A nanobody against a YmaF family protein

A glutamate on an exposed strand is the most distinctive residue of this site on a YmaF family protein from Bacillota. It offers a charged tip for hydrogen bonds and a short aliphatic stem to lean on. All structures here are computed, and each outcome is a predicted change in binding that nobody has measured.

Target sequence: MEEIIMGKKYCEEKCQNPYYHVHSYAIYTQVDDCHRHIIRGVTSPAPDTPGHKHDFEGTTSCNEGHTHCYHGCTEKPKYMCNGHIHDFCGKTSCDEGHKHRYQGTTDRDRRSFCR

Starting nanobody: QVQLVESGGGLVQAGGSLRLSCAASGRTSHLIAMGWFRQAQGKEREFVATITRFSKRTYYTNSVKGRFTISRDDATNTVYLQMNSLKPEDTAIYYCAASKEFNGLRLYQPPRYAYWGQGTQVTVSS

Predicted starting complex, target first:
Amino acid sequence: MEEIIMGKKYCEEKCQNPYYHVHSYAIYTQVDDCHRHIIRGVTSPAPDTPGHKHDFEGTTSCNEGHTHCYHGCTEKPKYMCNGHIHDFCGKTSCDEGHKHRYQGTTDRDRRSFCR
Amino acid sequence: QVQLVESGGGLVQAGGSLRLSCAASGRTSHLIAMGWFRQAQGKEREFVATITRFSKRTYYTNSVKGRFTISRDDATNTVYLQMNSLKPEDTAIYYCAASKEFNGLRLYQPPRYAYWGQGTQVTVSS
């Protein structure tokens, strides 16, 4: 997917496109192997169209001497008065003989800028 | 550490094509995104394209959309930039860059990328 918002102060050249936005997230994984990790990041940009979703991916915090990779796609938006959020869940990569399950909800949408 | 080595630059006439390659070596298991920036004489380094490791999403600056295609070969940790319909304004040093994280808000910004190649010159003549 190609999502670019470019222009003068707030990427005006690309601001004629649909509203593009991202979501921050920060959650703990579930405990596995007597520890857990933090999953924190910012999703891919997406336009605010019916049923849109965002991708996420990254590496967990380093706990007990290791990290895990994660990636996935959010659920559809849940709208509220002032924007929307997305649920997400998944399992991390298997590292040091285990995985962690996770589930959470993103923060509200933030306008995506080209810079 | 990670080393990025670009290849494929050169001189080409307007309307022509080039394919850039960037091979990543070293401790590459934590890389999440790889892409290209370019710097024309006397200008700031600017974003060209990036591709994510797992979802394989691609992102392009507007001036190259429809002409450039970024792709990735996971087996070799190599990223390619196929540049078609080249224009004189595409003339620049092209740098490969890699990031340990993906941030959809800041993916266009050089500080988000931890590793950089040496650059390869692309020159498009009229």

Numbering runs sequentially along each chain, without an antibody scheme. The glutamate is target E57. At the start, binder I32 in CDR1 and T52, F54 and S55 in CDR2 gather around it, while CDR3 lies along target V42, T43 and S44 and reaches V22 and S112. Each round makes a replacement in the template, meaning the best design so far, and is judged against it.

Round 1 tries L105F in CDR3, which is predicted to destabilize the complex. The leucine rests against target V22 and S112, whereas the phenylalanine variant cannot be placed reliably. A rigid ring may fit this spot less well than a smaller, branched chain.

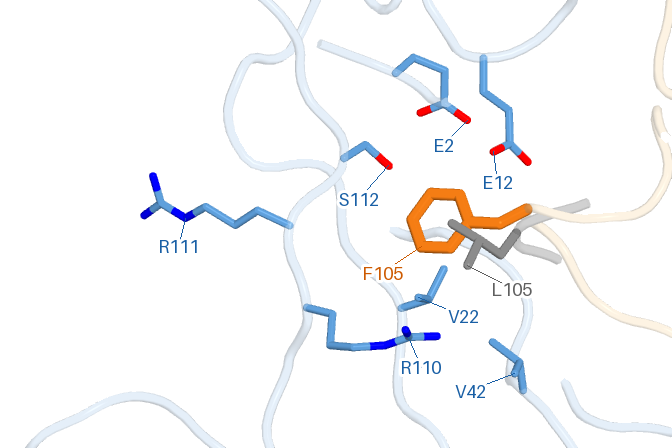
L105F near target V22, V42 and S112, with the old side chain gray, the new one orange and target residues blue. These views use one predicted model apiece and draw its polar contacts as dashes; the text goes by what most predictions agree on, which may be fewer bonds.

In round 2, N103L in CDR3 makes the modelled interaction weaker. The asparagine lies against target V42, so leucine might seem a natural partner, yet no dependable binding geometry emerges. Perhaps the polar amide helps shape the loop.

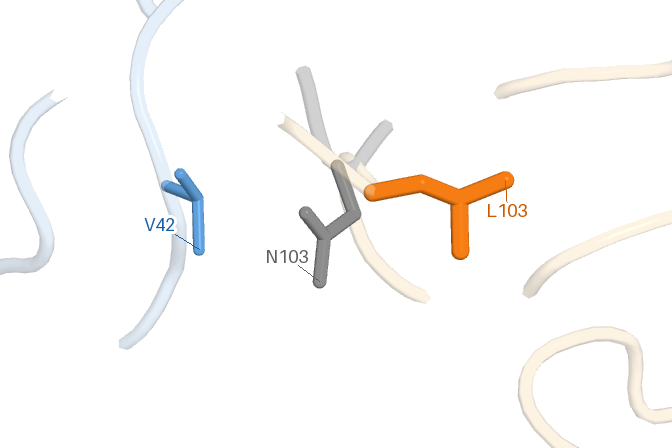
N103L beside target V42.

Round 3 brings E101Q, also in CDR3, and it is predicted to stabilize the complex. The glutamate has no lasting target contact, but the glutamine hydrogen-bonds to the backbone of target T59. An amide can donate a hydrogen bond where a carboxylate only accepts, which may explain the gain. The binder also shifts: the backbones of its R53 and S55 now bond to target E57, and its R57 trades packing on target D55 for packing on S44. This variant becomes the template.

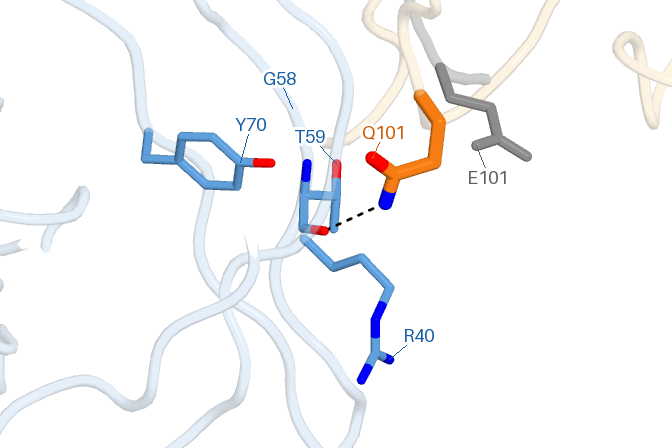
E101Q with target R40, G58, T59 and Y70.

With Y108T in CDR3, round 4, the modelled interaction gets much weaker. The tyrosine only grazes target F113, yet with threonine the binder has no well-defined placement. So faint a contact does not account for so large a loss.

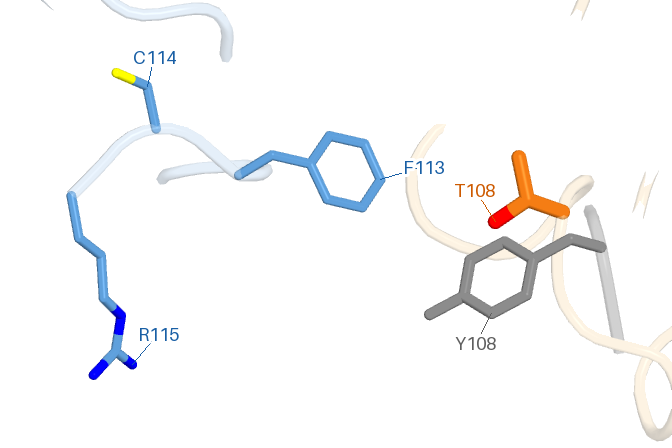
Y108T near target F113, C114 and R115.

I32Q in CDR1, round 5, is predicted to destabilize the complex greatly. Isoleucine sits against target E57 and G58, and the glutamine variant finds no convincing position. Glycine leaves the strand's backbone uncovered, and a compact nonpolar group probably covers it better than a flexible, polar one.

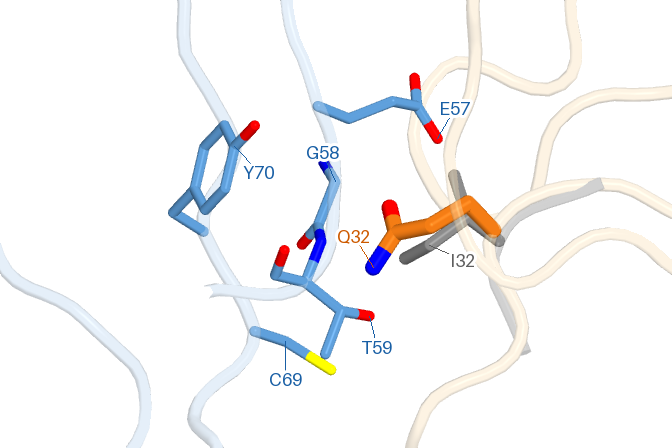
I32Q laid onto the template's pose, with target E57, G58, T59 and C69.

Round 6 tests Y108H, and the modelled interaction gets weaker. The light touch on target F113 disappears, histidine makes no steady contact of its own, and the binder moves. The predicted cost is smaller than with threonine, but the contacts give no clear reason.

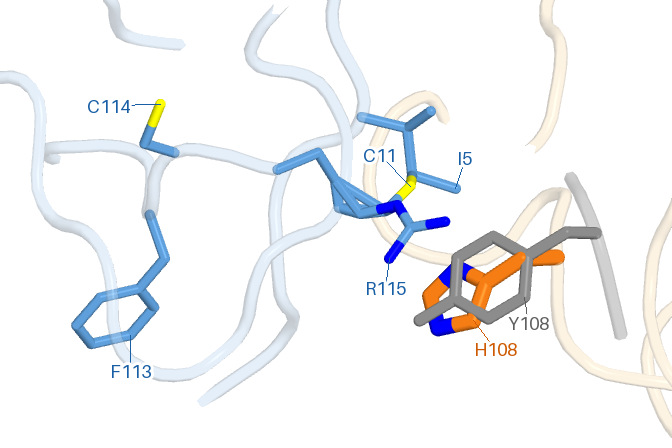
Y108H near target F113, C114 and R115.

K100Q in CDR3, round 7, leaves the predicted stability about the same. Lysine and glutamine make the same hydrogen bonds to target T59, all through the binder's backbone. That plausibly explains why the side chain can change, and the template keeps its lysine.

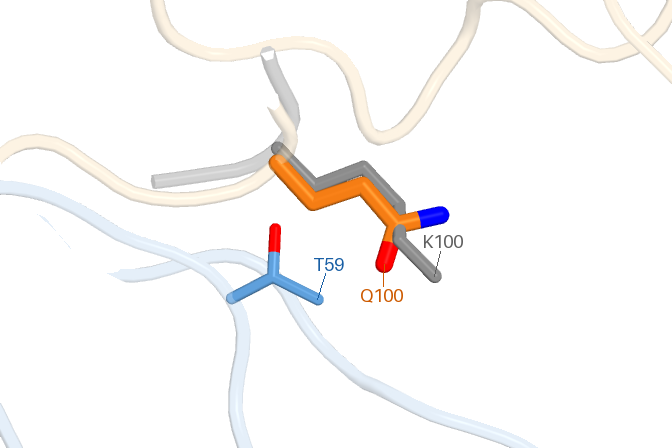
K100Q beside target T59.

In round 8, A33L in CDR1 makes no real difference to the modelled interaction. Neither side chain holds a contact with the target. The binder shifts and its F102 comes to rest on target E57, but without a predicted benefit, so the replacement is not kept.

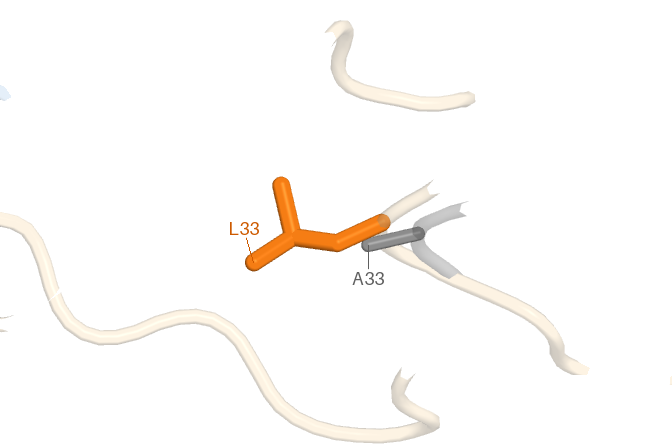
A33L, with no target residue close enough to be drawn.

Round 9 makes F54I in CDR2, which is predicted to destabilize the complex. Phenylalanine packs on target E57, C69 and H71, and its backbone bonds to E57. Isoleucine keeps all this and adds G58, but the binder moves. Its R57 regains packing on target D55 and its G104 bonds to the backbone of T43, while its H30 loses hydrogen bonds to T59 and T67, and its R53 loses the bond to E57. The flat ring may hold the binder at a better angle for those lost bonds.

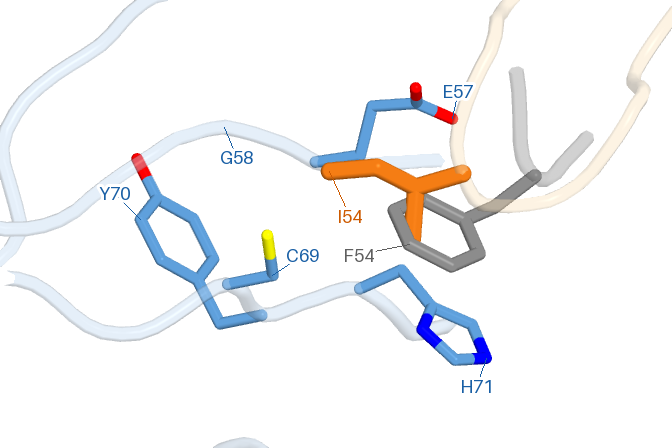
F54I with target E57, G58, C69, Y70 and H71.

The CDR2 replacement of round 10 is T52Y, and the modelled interaction gets far weaker. Threonine fits against target E57, whereas the tyrosine variant has no trustworthy docked arrangement. There is probably too little room for a large ring among the residues surrounding that glutamate.

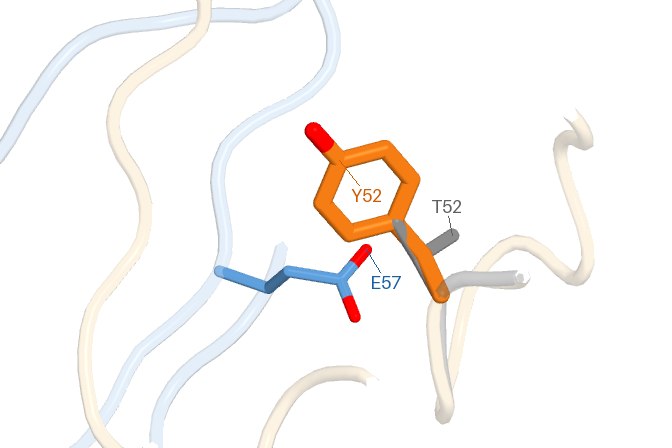
T52Y laid onto the template's pose beside target E57.

F54S, in round 11, is predicted to destabilize the complex severely. Serine is too small to reproduce the ring's packing on target E57, C69 and H71, and the binder's position becomes uncertain. Together with F54I, this suggests that nonpolar bulk matters here and that an aromatic shape supplies it best.

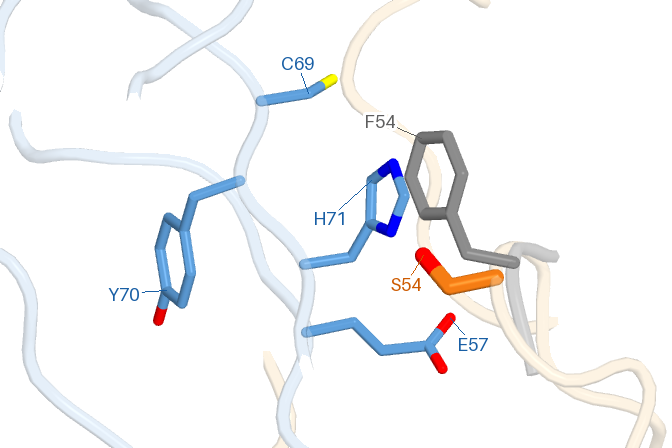
F54S laid onto the template's pose, with target E57, C69, Y70 and H71.

Round 12 introduces S55P in CDR2, and the modelled interaction weakens sharply. Serine packs on target D55 and bonds to E57 through both backbone and side chain. No reliable complex is obtained with proline. It lacks both the hydroxyl and the backbone NH, and it restricts the loop, any of which could contribute.

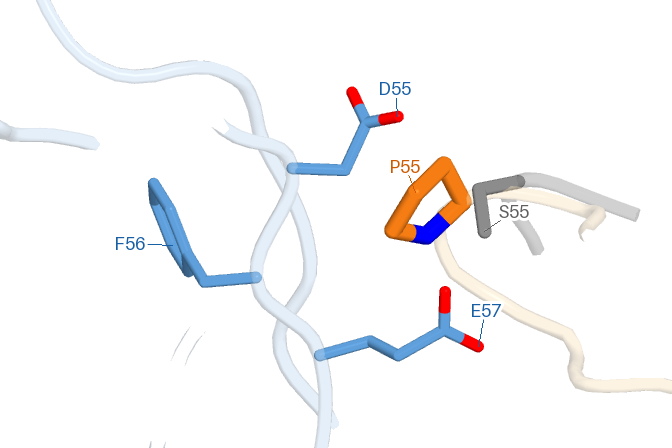
S55P laid onto the template's pose, with target D55, F56 and E57.

For R57K in CDR2, round 13, the predicted stability is essentially unchanged. Lysine preserves the arginine's salt bridge with target D55 and its packing on S44, and also leans on D55. Either positive side chain appears to serve, and arginine stays.

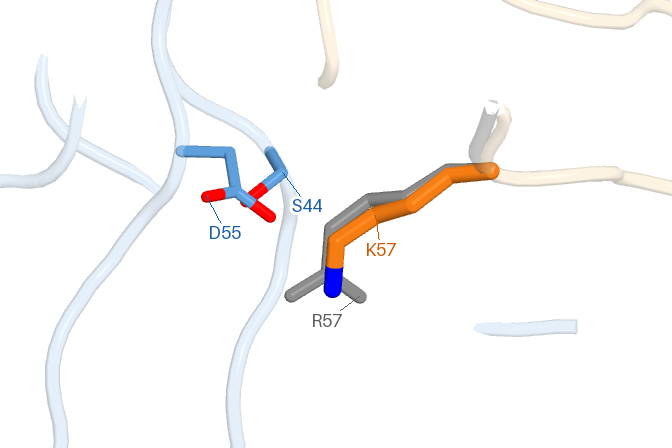
R57K with target S44 and D55, the old binder laid onto the new pose.

L107Y in CDR3, round 14, is predicted to stabilize the complex greatly. Neither leucine nor tyrosine makes a steady target contact, and the only new bond lies elsewhere, between binder H30 and target D95. The tyrosine may act through the shape of the loop, but the contacts do not settle this. The template now carries E101Q/L107Y.

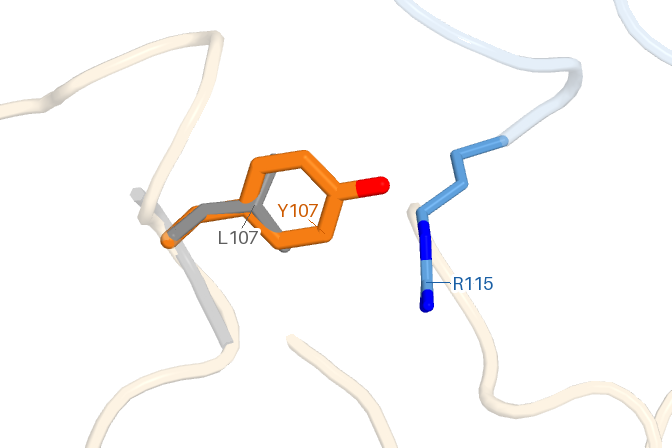
L107Y near target R115, the old binder laid onto the new pose.

Round 15 tries Y108N, and the modelled interaction stays about as strong. In this template the tyrosine just brushes target R115, and asparagine makes no lasting contact. The binder shifts, so that its T52 bonds to target E57 and its R57 packs on D55, while its H30 loses the bond to D95. The replacement is not kept. Because Y108T and Y108H were tested before L107Y, the milder outcome could reflect either asparagine itself or its new neighbor.

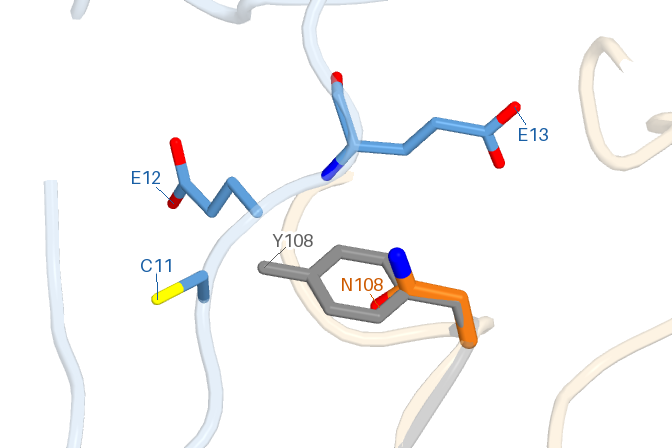
Y108N near target C11, E12 and E13, the old binder laid onto the new pose.

The best design overall is E101Q/L107Y. It has a confidently modelled interface and is predicted to bind far more strongly than the starting nanobody.

Final sequence: QVQLVESGGGLVQAGGSLRLSCAASGRTSHLIAMGWFRQAQGKEREFVATITRFSKRTYYTNSVKGRFTISRDDATNTVYLQMNSLKPEDTAIYYCAASKQFNGLRYYQPPRYAYWGQGTQVTVSS

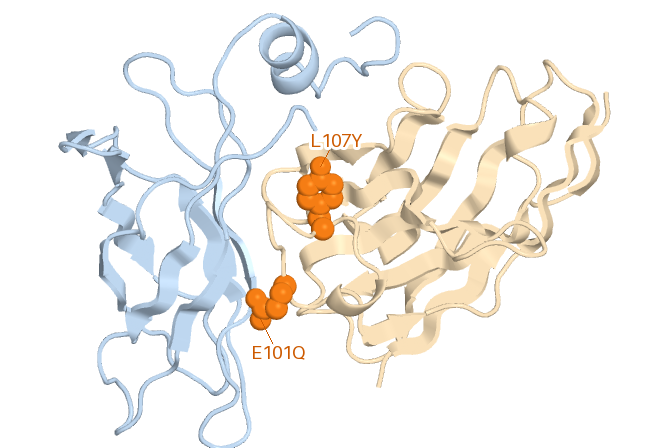
The whole final complex, with the target pale blue, the binder pale orange and the side chains changed from the start as orange spheres.

The predictions favor a binder that closely surrounds target E57, with a compact nonpolar residue at binder position 32, a small one at 52, an aromatic ring at 54 reaching target C69 and H71, and a hydrogen-bonding serine at 55. Target D55 pairs with either arginine or lysine at binder position 57. Target T59 is held by binder H30, by the backbone at 100 and by an amide at 101, which is preferred to an acid. Elsewhere in CDR3, the models favor asparagine at 103 against target V42, leucine at 105 against V22 and S112, and tyrosine at 107 despite its lack of steady contact.

The changes predicted to cost most are glutamine at binder position 32, a large ring at 52, a small polar residue at 54, proline at 55 and threonine at 108. Leucine at 103, phenylalanine at 105, isoleucine at 54 and histidine at 108 are also disfavored, so added bulk or hydrophobicity is no general route to a stronger modelled interaction with this target.